A minibinder for a flavodoxin-like protein from Eubacteriales

The binder covers a helical stretch of a flavodoxin-like domain-containing protein from Eubacteriales, where two phenylalanines and a valine lie between two arginines, and it extends onto the neighbouring loops.

Target sequence: MKTAVAYYSLGGTTRSYARAEAKARNADLIELTPKTPYNRFTAFVRGCPEAVKQKAVALDGMPLFVGYDRVVLMAPVWAGYPAPVFNSAVELLPPGTEVEVILVSGSGNSEKSRAKVRLQIKKRGCTLTAQRDIRASR

The starting binder, 87 residues long: HESPEERRRRETREQAAARLGQLQRMYARFDAQGRLSPEAKAFFHRAFALLRKAIATGDAAYIEEVERLFETEAGRRILWSLMGRLD

Structure prediction before any mutation:
């Protein structure tokens, strides 16, 4: 089974978990980069409202998920939702792909968005096989 | 007829006003929840003051200063406590 770990990270914490996950799975590692970058201010005032609306954002480069049986999507949790780059990644998934979702949170969690994310993946024609949070220490 | 400089200043004022409104709504939400420490209140009031200066002057440097404020150790700590780890 060919697996990719595709991730977005603002300051490196999600990147560290994604690297470990890809190594553990012997998976390809794909960084997703928004065309308009976030800093902590714009993540707060723009990114969090975008995340709650499950808005997709333009990506830099040409990330492709064709050729993978499974894609593990990893992103930070913003306002209880995956960061907006996660929504862009879902739009790139070929229908029929198996999907795992691993969100990285601090003091919050993704509880309020879990059902909506599950529906979003199903509407893409994909199978959600795992959905969990990693609670980052600090 | 608006000069390029006048347009840049107007666009900066509009951006700063939008950011101020967004930030004030978030402040009000967290304050209503009892989630703002004195340190967090002071931090947000510094951000408000800078955005008001950007509105008053049309100078984008004040918006850039808000962005730097949010990248400080204190800014990262306050955001982490309110929204969880954005990273």
């Amino acid at each position: 089974m060919k697996t990719a770990v595709a991730y977005y990270s603002l300051g490196g914490t999600t990147r560290s978990y994604a690297r470990a996950e890809a190594k553990a799975r012997n998976a390809d590692l794909i960084e997703l980069t928004p065309k308009t970058p976030y800093n902590r201010f714009t993540a707060f005032v723009r990114g969090c409202p975008e995340a709650v609306k499950q808005k997709a954002v333009a990506l830099d480069g040409m990330p492709l998920f064709v050729g993978y049986d499974r894609v593990v999507l990893m992103a930070p949790v913003w306002a209880g939702y995956p960061a907006p780059v996660f929504n862009s990644a879902v739009e790139l998934l070929p229908p029929g792909t198996e999907v795992e979702v691993i969100l990285v949170s601090g003091s919050g969690n993704s509880e309020k968005s879990r059902a909506k994310v599950r529906l979003q993946i199903k509407k893409r024609g994909c199978t959600l096989t795992a959905q969990r949070d990693i609670r980052a220490s600090r | 007829h608006e000069s390029p400089e006048e347009r840049r200043r107007r666009e900066t004022r509009e951006q700063a006003a939008a950011r101020l409104g967004q930030l004030q709504r978030m402040y009000a939400r967290f304050d209503a929840q009892g989630r703002l420490s004195p340190e967090a209140k002071a931090f947000f009031h510094r951000a408000f003051a800078l955005l008001r200066k950007a509105i008053a002057t049309g100078d984008a440097a004040y918006i850039e200063e808000v962005e730097r404020l949010f990248e400080t150790e204190a800014g990262r700590r306050i955001l982490w406590s309110l929204m969880g780890r954005l990273d």

All structures here are computed, and the effect of each replacement is judged from a prediction of the complex rather than measured.

Binder helices 1 and 3 meet target F41 and F44, helix 4 lies against target R40 and F44, and the tail reaches target G11 and W78. Both chains happen to have an F44. Each variant is made from the best design so far and compared with it.

Honestly, the E67->F variant looks like a large step backward in predicted binding. In helix 3, binder E67 rests against target N39 and F41. With phenylalanine there, the binder cannot be placed on the target with confidence, so there are no new contacts to explain the loss. E67 stays.

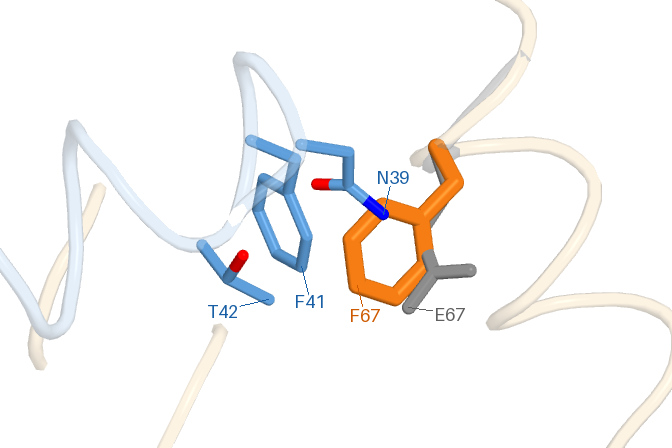
E67->F, overlaid on the earlier pose near target N39, F41 and T42, with the old side chain gray, the new one orange and target residues blue. Here and below, any dashes link polar atoms that lie close in one sampled model; some don't hold up in repeat predictions, and the text doesn't count them.

E67->D with F70->H is predicted to weaken binding greatly. Binder F70, also in helix 3, lies against target F41 and F44, and again no reliable pose emerges. Shortening the acid or making the ring more polar could be responsible, and neither replacement is kept.

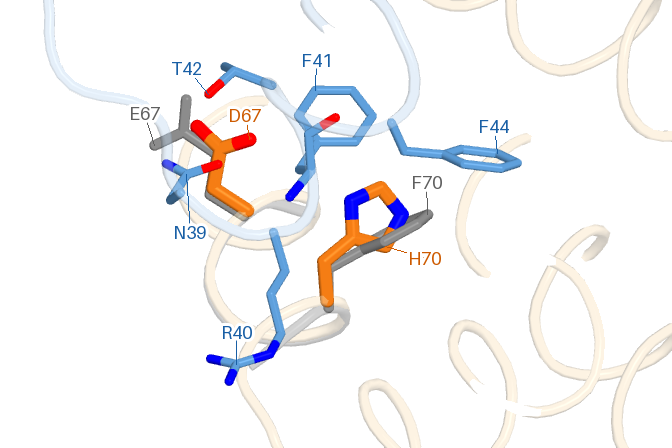
E67->D and F70->H, overlaid on the earlier pose near target N39, R40, F41 and F44.

The short version for W80->Y with M83->Y: likely no change in predicted binding. In helix 4, position 80 trades a glancing touch on target G106 and S107 for contact with R138. Binder Y83 meets target F44, C48 and A79 just as methionine does, which suggests room for a ring but no reward. The starting design stays.

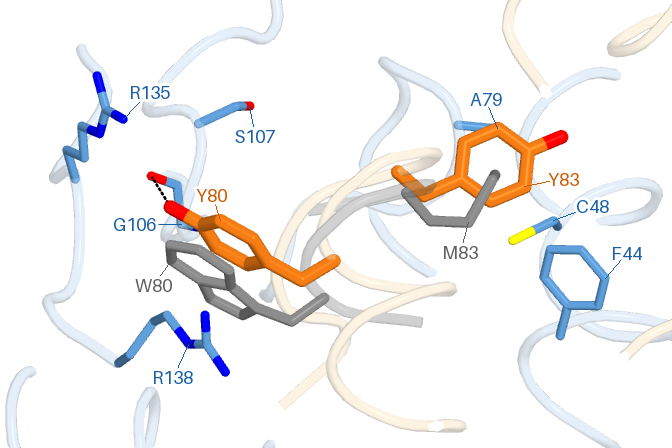
W80->Y and M83->Y with target F44, C48, A79, G106, S107 and R138.

The likely effect of W80->D is that modelled binding gets stronger. The bulky tryptophan only grazes a target loop, whereas aspartate forms a salt bridge with target R40. Since tyrosine here brings no evident gain, the negative charge is the probable reason. This becomes the best design so far.

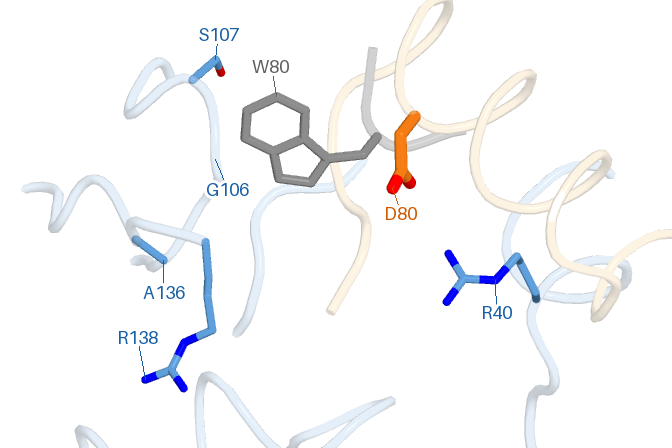
W80->D with target R40, G106, S107 and R138.

Honestly, Q15->Y with R19->D looks like an improvement in predicted binding. In helix 1, binder R19 holds a positive charge near target R46. Aspartate turns that repulsion into a salt bridge while still touching target F41 and V45. Binder Y15 merely brushes R46, where glutamine has no steady contact, so D19 seems the likelier contributor, though it is not tested alone. Both are carried forward.

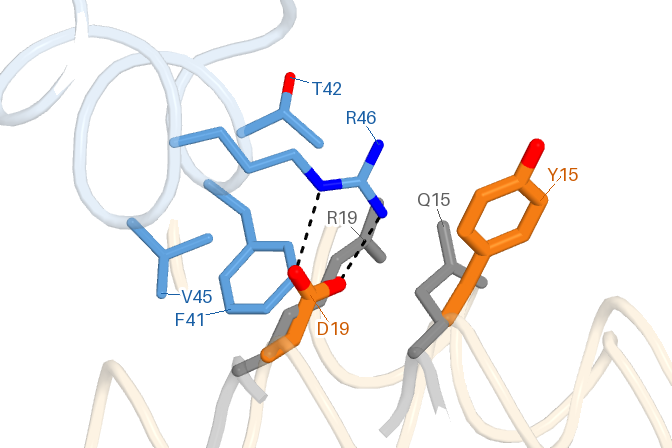
Q15->Y and R19->D with target F41, V45 and R46.

V66->A is expected to weaken binding. Valine in helix 3 sits against target F41, which alanine scarcely reaches. Binder F30 also loses target F44, and binder L79 loses target R40, so removing two methyl groups seems to loosen the surrounding fit. V66 stays.

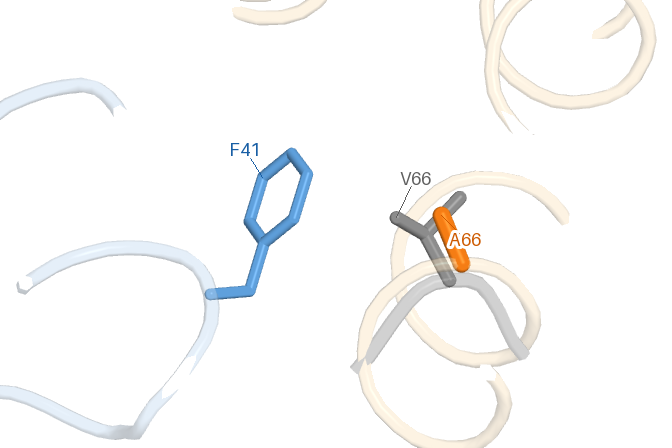
V66->A beside target F41.

The short version for D19->W with binder F44->Y: much worse predicted binding. Tryptophan touches target F41, V45 and R46 but cannot form the salt bridge, and the bridge from binder E71 to target R40 goes too. In helix 2, Y44 still meets target F44. Losing the charge at 19 is a plausible cause, although the added hydroxyl at 44 may also cost something. Both are dropped.

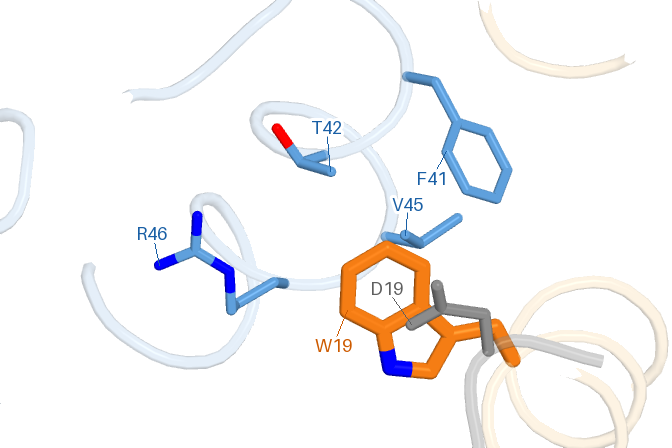
D19->W with target F41, V45 and R46.

The likely effect of Q22->T with L79->T is stronger computed binding. In helix 1, T22 keeps target V45 and gives up P49. In helix 4, T79 keeps target F44 and hydrogen-bonds to R40, which leucine only leans on. Binder M26 gains target V45, binder L82 gains target F44, and binder M83 adds a backbone hydrogen bond with target A79, though binder E71 loses its salt bridge. Threonine offers both a methyl and a hydroxyl, which may suit this partly oily, partly charged surface. The pair is carried forward, with the credit undivided.

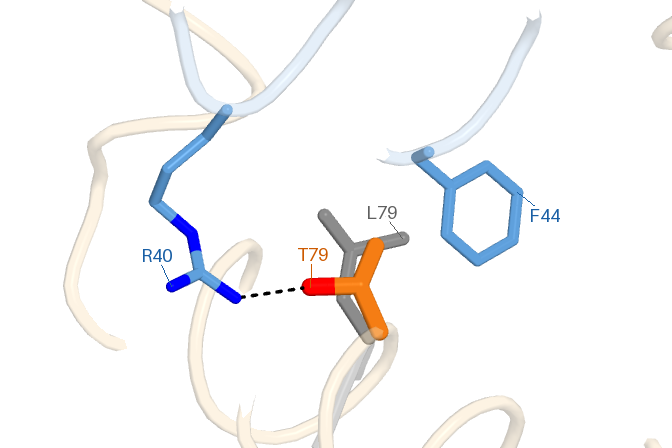
L79->T with target R40 and F44.

Honestly, T22->N with E71->A looks like a step backward in the prediction. Asparagine swaps packing against target V45 for a hydrogen bond to its backbone, and alanine in helix 3 nearly loses the glutamate's contact with target R40. The new contacts of binder M26 and L82 disappear as well. One hydrogen bond apparently does not repay the lost packing, and neither replacement is kept.

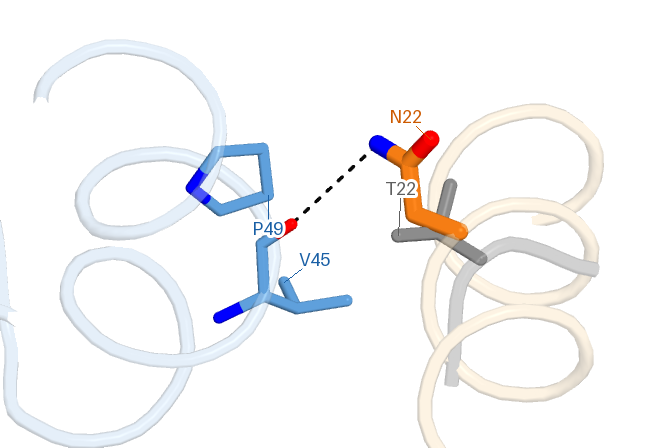
T22->N with target V45 and P49.

F70->D with G84->Y is predicted to weaken binding sharply. Aspartate stays against target R40 and F41 and adds a hydrogen bond to the F41 backbone, but it no longer reaches target F44. In the tail, Y84 bonds to the backbone of target G106, where glycine has no steady partner. Putting a charge in place of a ring beside two phenylalanines probably outweighs those bonds, though losing the flexible glycine could also matter. Both are dropped.

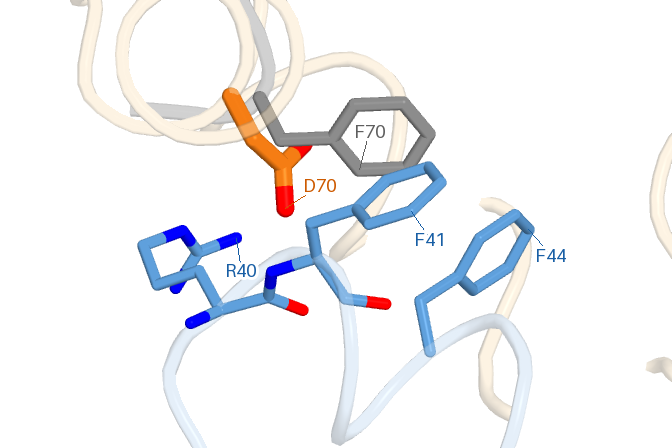
F70->D with target R40, F41 and F44.

The short version for L51->M: no change expected in binding. Leucine in helix 2 touches target F41 in the best design so far, and methionine, similarly hydrophobic, does the same job. L51 stays.

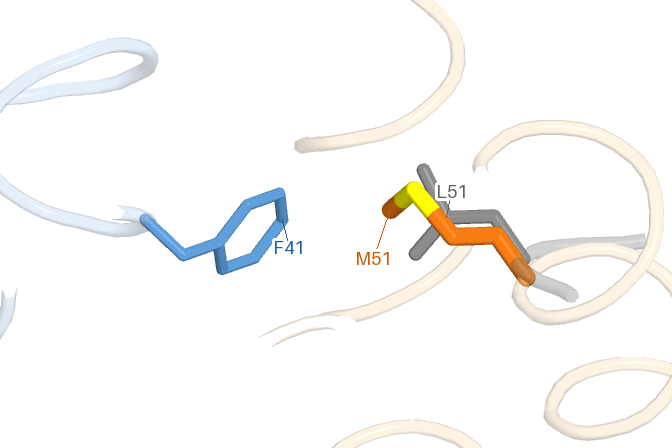
L51->M beside target F41.

The likely effect of D19->S with M83->F is that predicted binding gets much weaker. Serine keeps target F41 but loses V45 and the salt bridge to R46. Binder F83 retains methionine's packing partners without the backbone bond to target A79, while binder F30, L82 and L86 all lose target F44. This is another large loss accompanying the removal of D19, which casts suspicion on that change. Neither is kept.

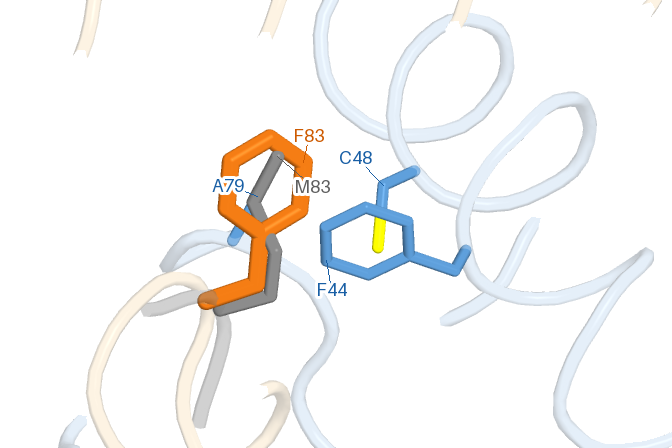
M83->F with target F44, C48 and A79.

Honestly, R76->E with M83->N looks like a wash for predicted binding. In helix 4, E76 still touches target R40, and both it and binder D80 gain salt bridges to target R138. Asparagine preserves methionine's contacts with target F44, C48 and A79. The contacts do not explain why the extra bridges bring nothing, and the best design so far stands.

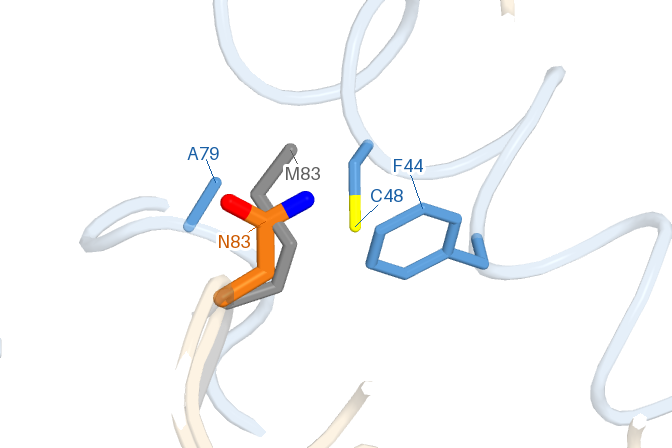
M83->N with target F44, C48 and A79.

R76->E alone leaves modelled binding about the same. Glutamate stays against target R40 and adds a hydrogen bond through its own backbone, but forms no salt bridge. Reversing a charge near an arginine evidently need not help, and R76 stays.

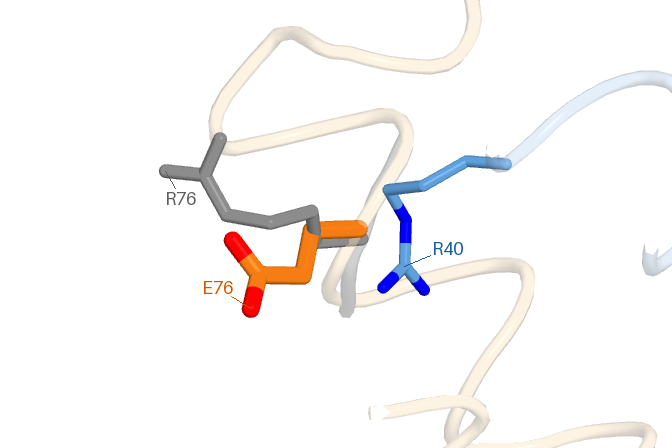
R76->E beside target R40.

The short version for F70->W: likely no change in computed binding. Tryptophan keeps the contacts with target R40, F41 and F44, while a few others shift elsewhere. Set beside the histidine and aspartate variants, this suggests that a large hydrophobic ring matters here and that phenylalanine is big enough. F70 stays.

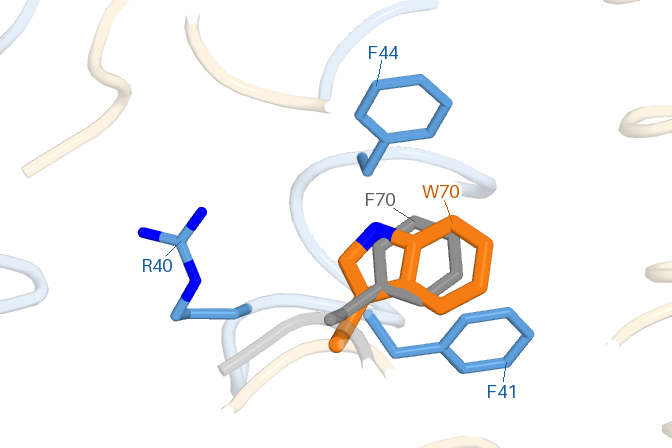
F70->W with target R40, F41 and F44.

The likely effect of V66->L with M83->F is that predicted binding gets neither stronger nor weaker. Leucine maintains the contact with target F41 that alanine nearly loses. Binder F83 meets target F44, C48 and A79, this time with the backbone bond intact. Its tolerance here points further toward D19->S as the trouble in the earlier pairing. Neither replacement is adopted.

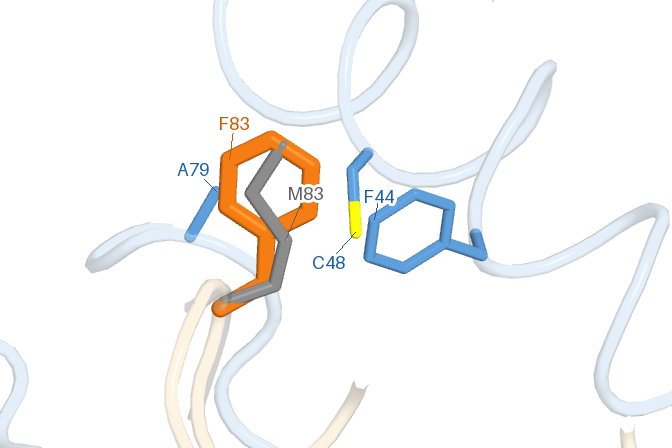
M83->F with target F44, C48 and A79.

Honestly, R85->G with L86->F looks like a wash in the prediction. In the tail, glycine gives up arginine's hydrogen bonds to target T13, A136 and R138, while binder G84 gains backbone bonds with target G106, S107 and G108. Binder F86 keeps target F44 and W78 and exchanges R40 for A43 and C48. The gains and losses may cancel, and the tail is left as it is.

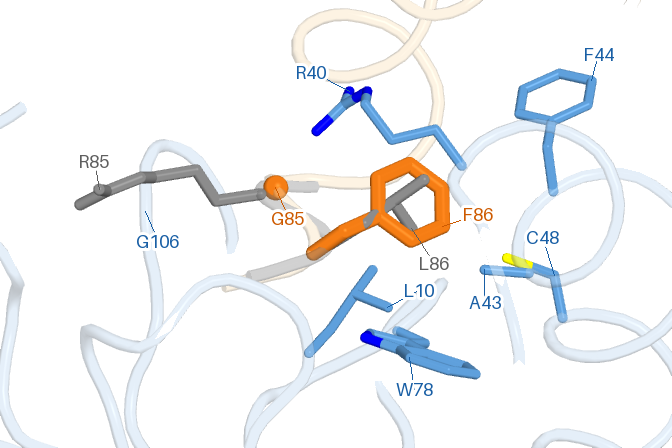
R85->G and L86->F with target R40, A43, F44, C48, W78 and G106.

Y15->W is expected to leave binding essentially unchanged. The larger ring rests against target R46, which tyrosine only skims, but this position seems too peripheral for the added contact to count. Y15 stays.

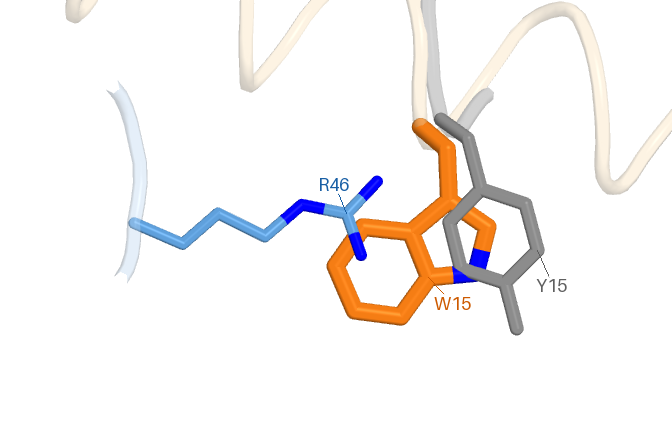
Y15->W beside target R46.

The best design overall carries Q15->Y, R19->D, Q22->T, L79->T and W80->D. Its interface is modelled with confidence, and it is predicted to bind far better than the start.

Final sequence: HESPEERRRRETREYAAADLGTLQRMYARFDAQGRLSPEAKAFFHRAFALLRKAIATGDAAYIEEVERLFETEAGRRITDSLMGRLD

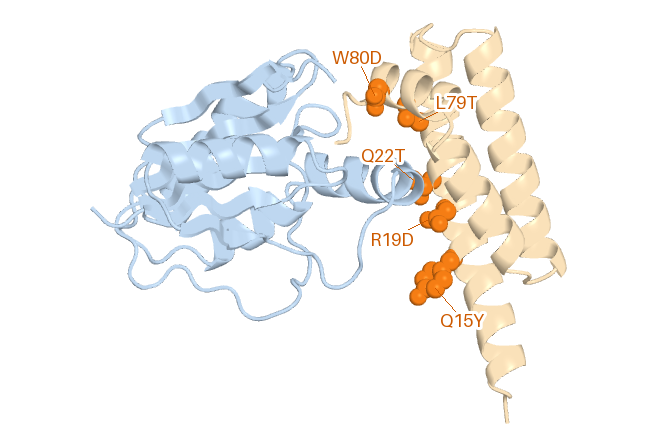
The final complex, with the target pale blue, the binder pale orange and the side chains that differ from the start as orange spheres.

The predictions favor a binder that covers target F41, F44 and V45 with hydrophobic side chains and meets the flanking arginines with well-placed acids. Binder L23, M26, F30, F44, L51, V66, F70 and L82 supply much of that cover. Position 70 does best with phenylalanine or tryptophan, and 66 with valine or leucine. At the edges, the favored residues are aspartate at 19 for target R46, aspartate at 80 for target R40, glutamate at 67 beside target N39, and threonines at 22 and 79, which are introduced only as a pair.

The predictions disfavor phenylalanine at binder position 67 and alanine at 66. On the evidence of paired replacements, they also disfavor losing the acid at 19, putting a polar side chain at 70, and combining asparagine at 22 with alanine at 71. Binder positions 15, 51, 76, 83, 85 and 86 can accept some change, but extra bulk or extra contacts there do not by themselves improve predicted binding.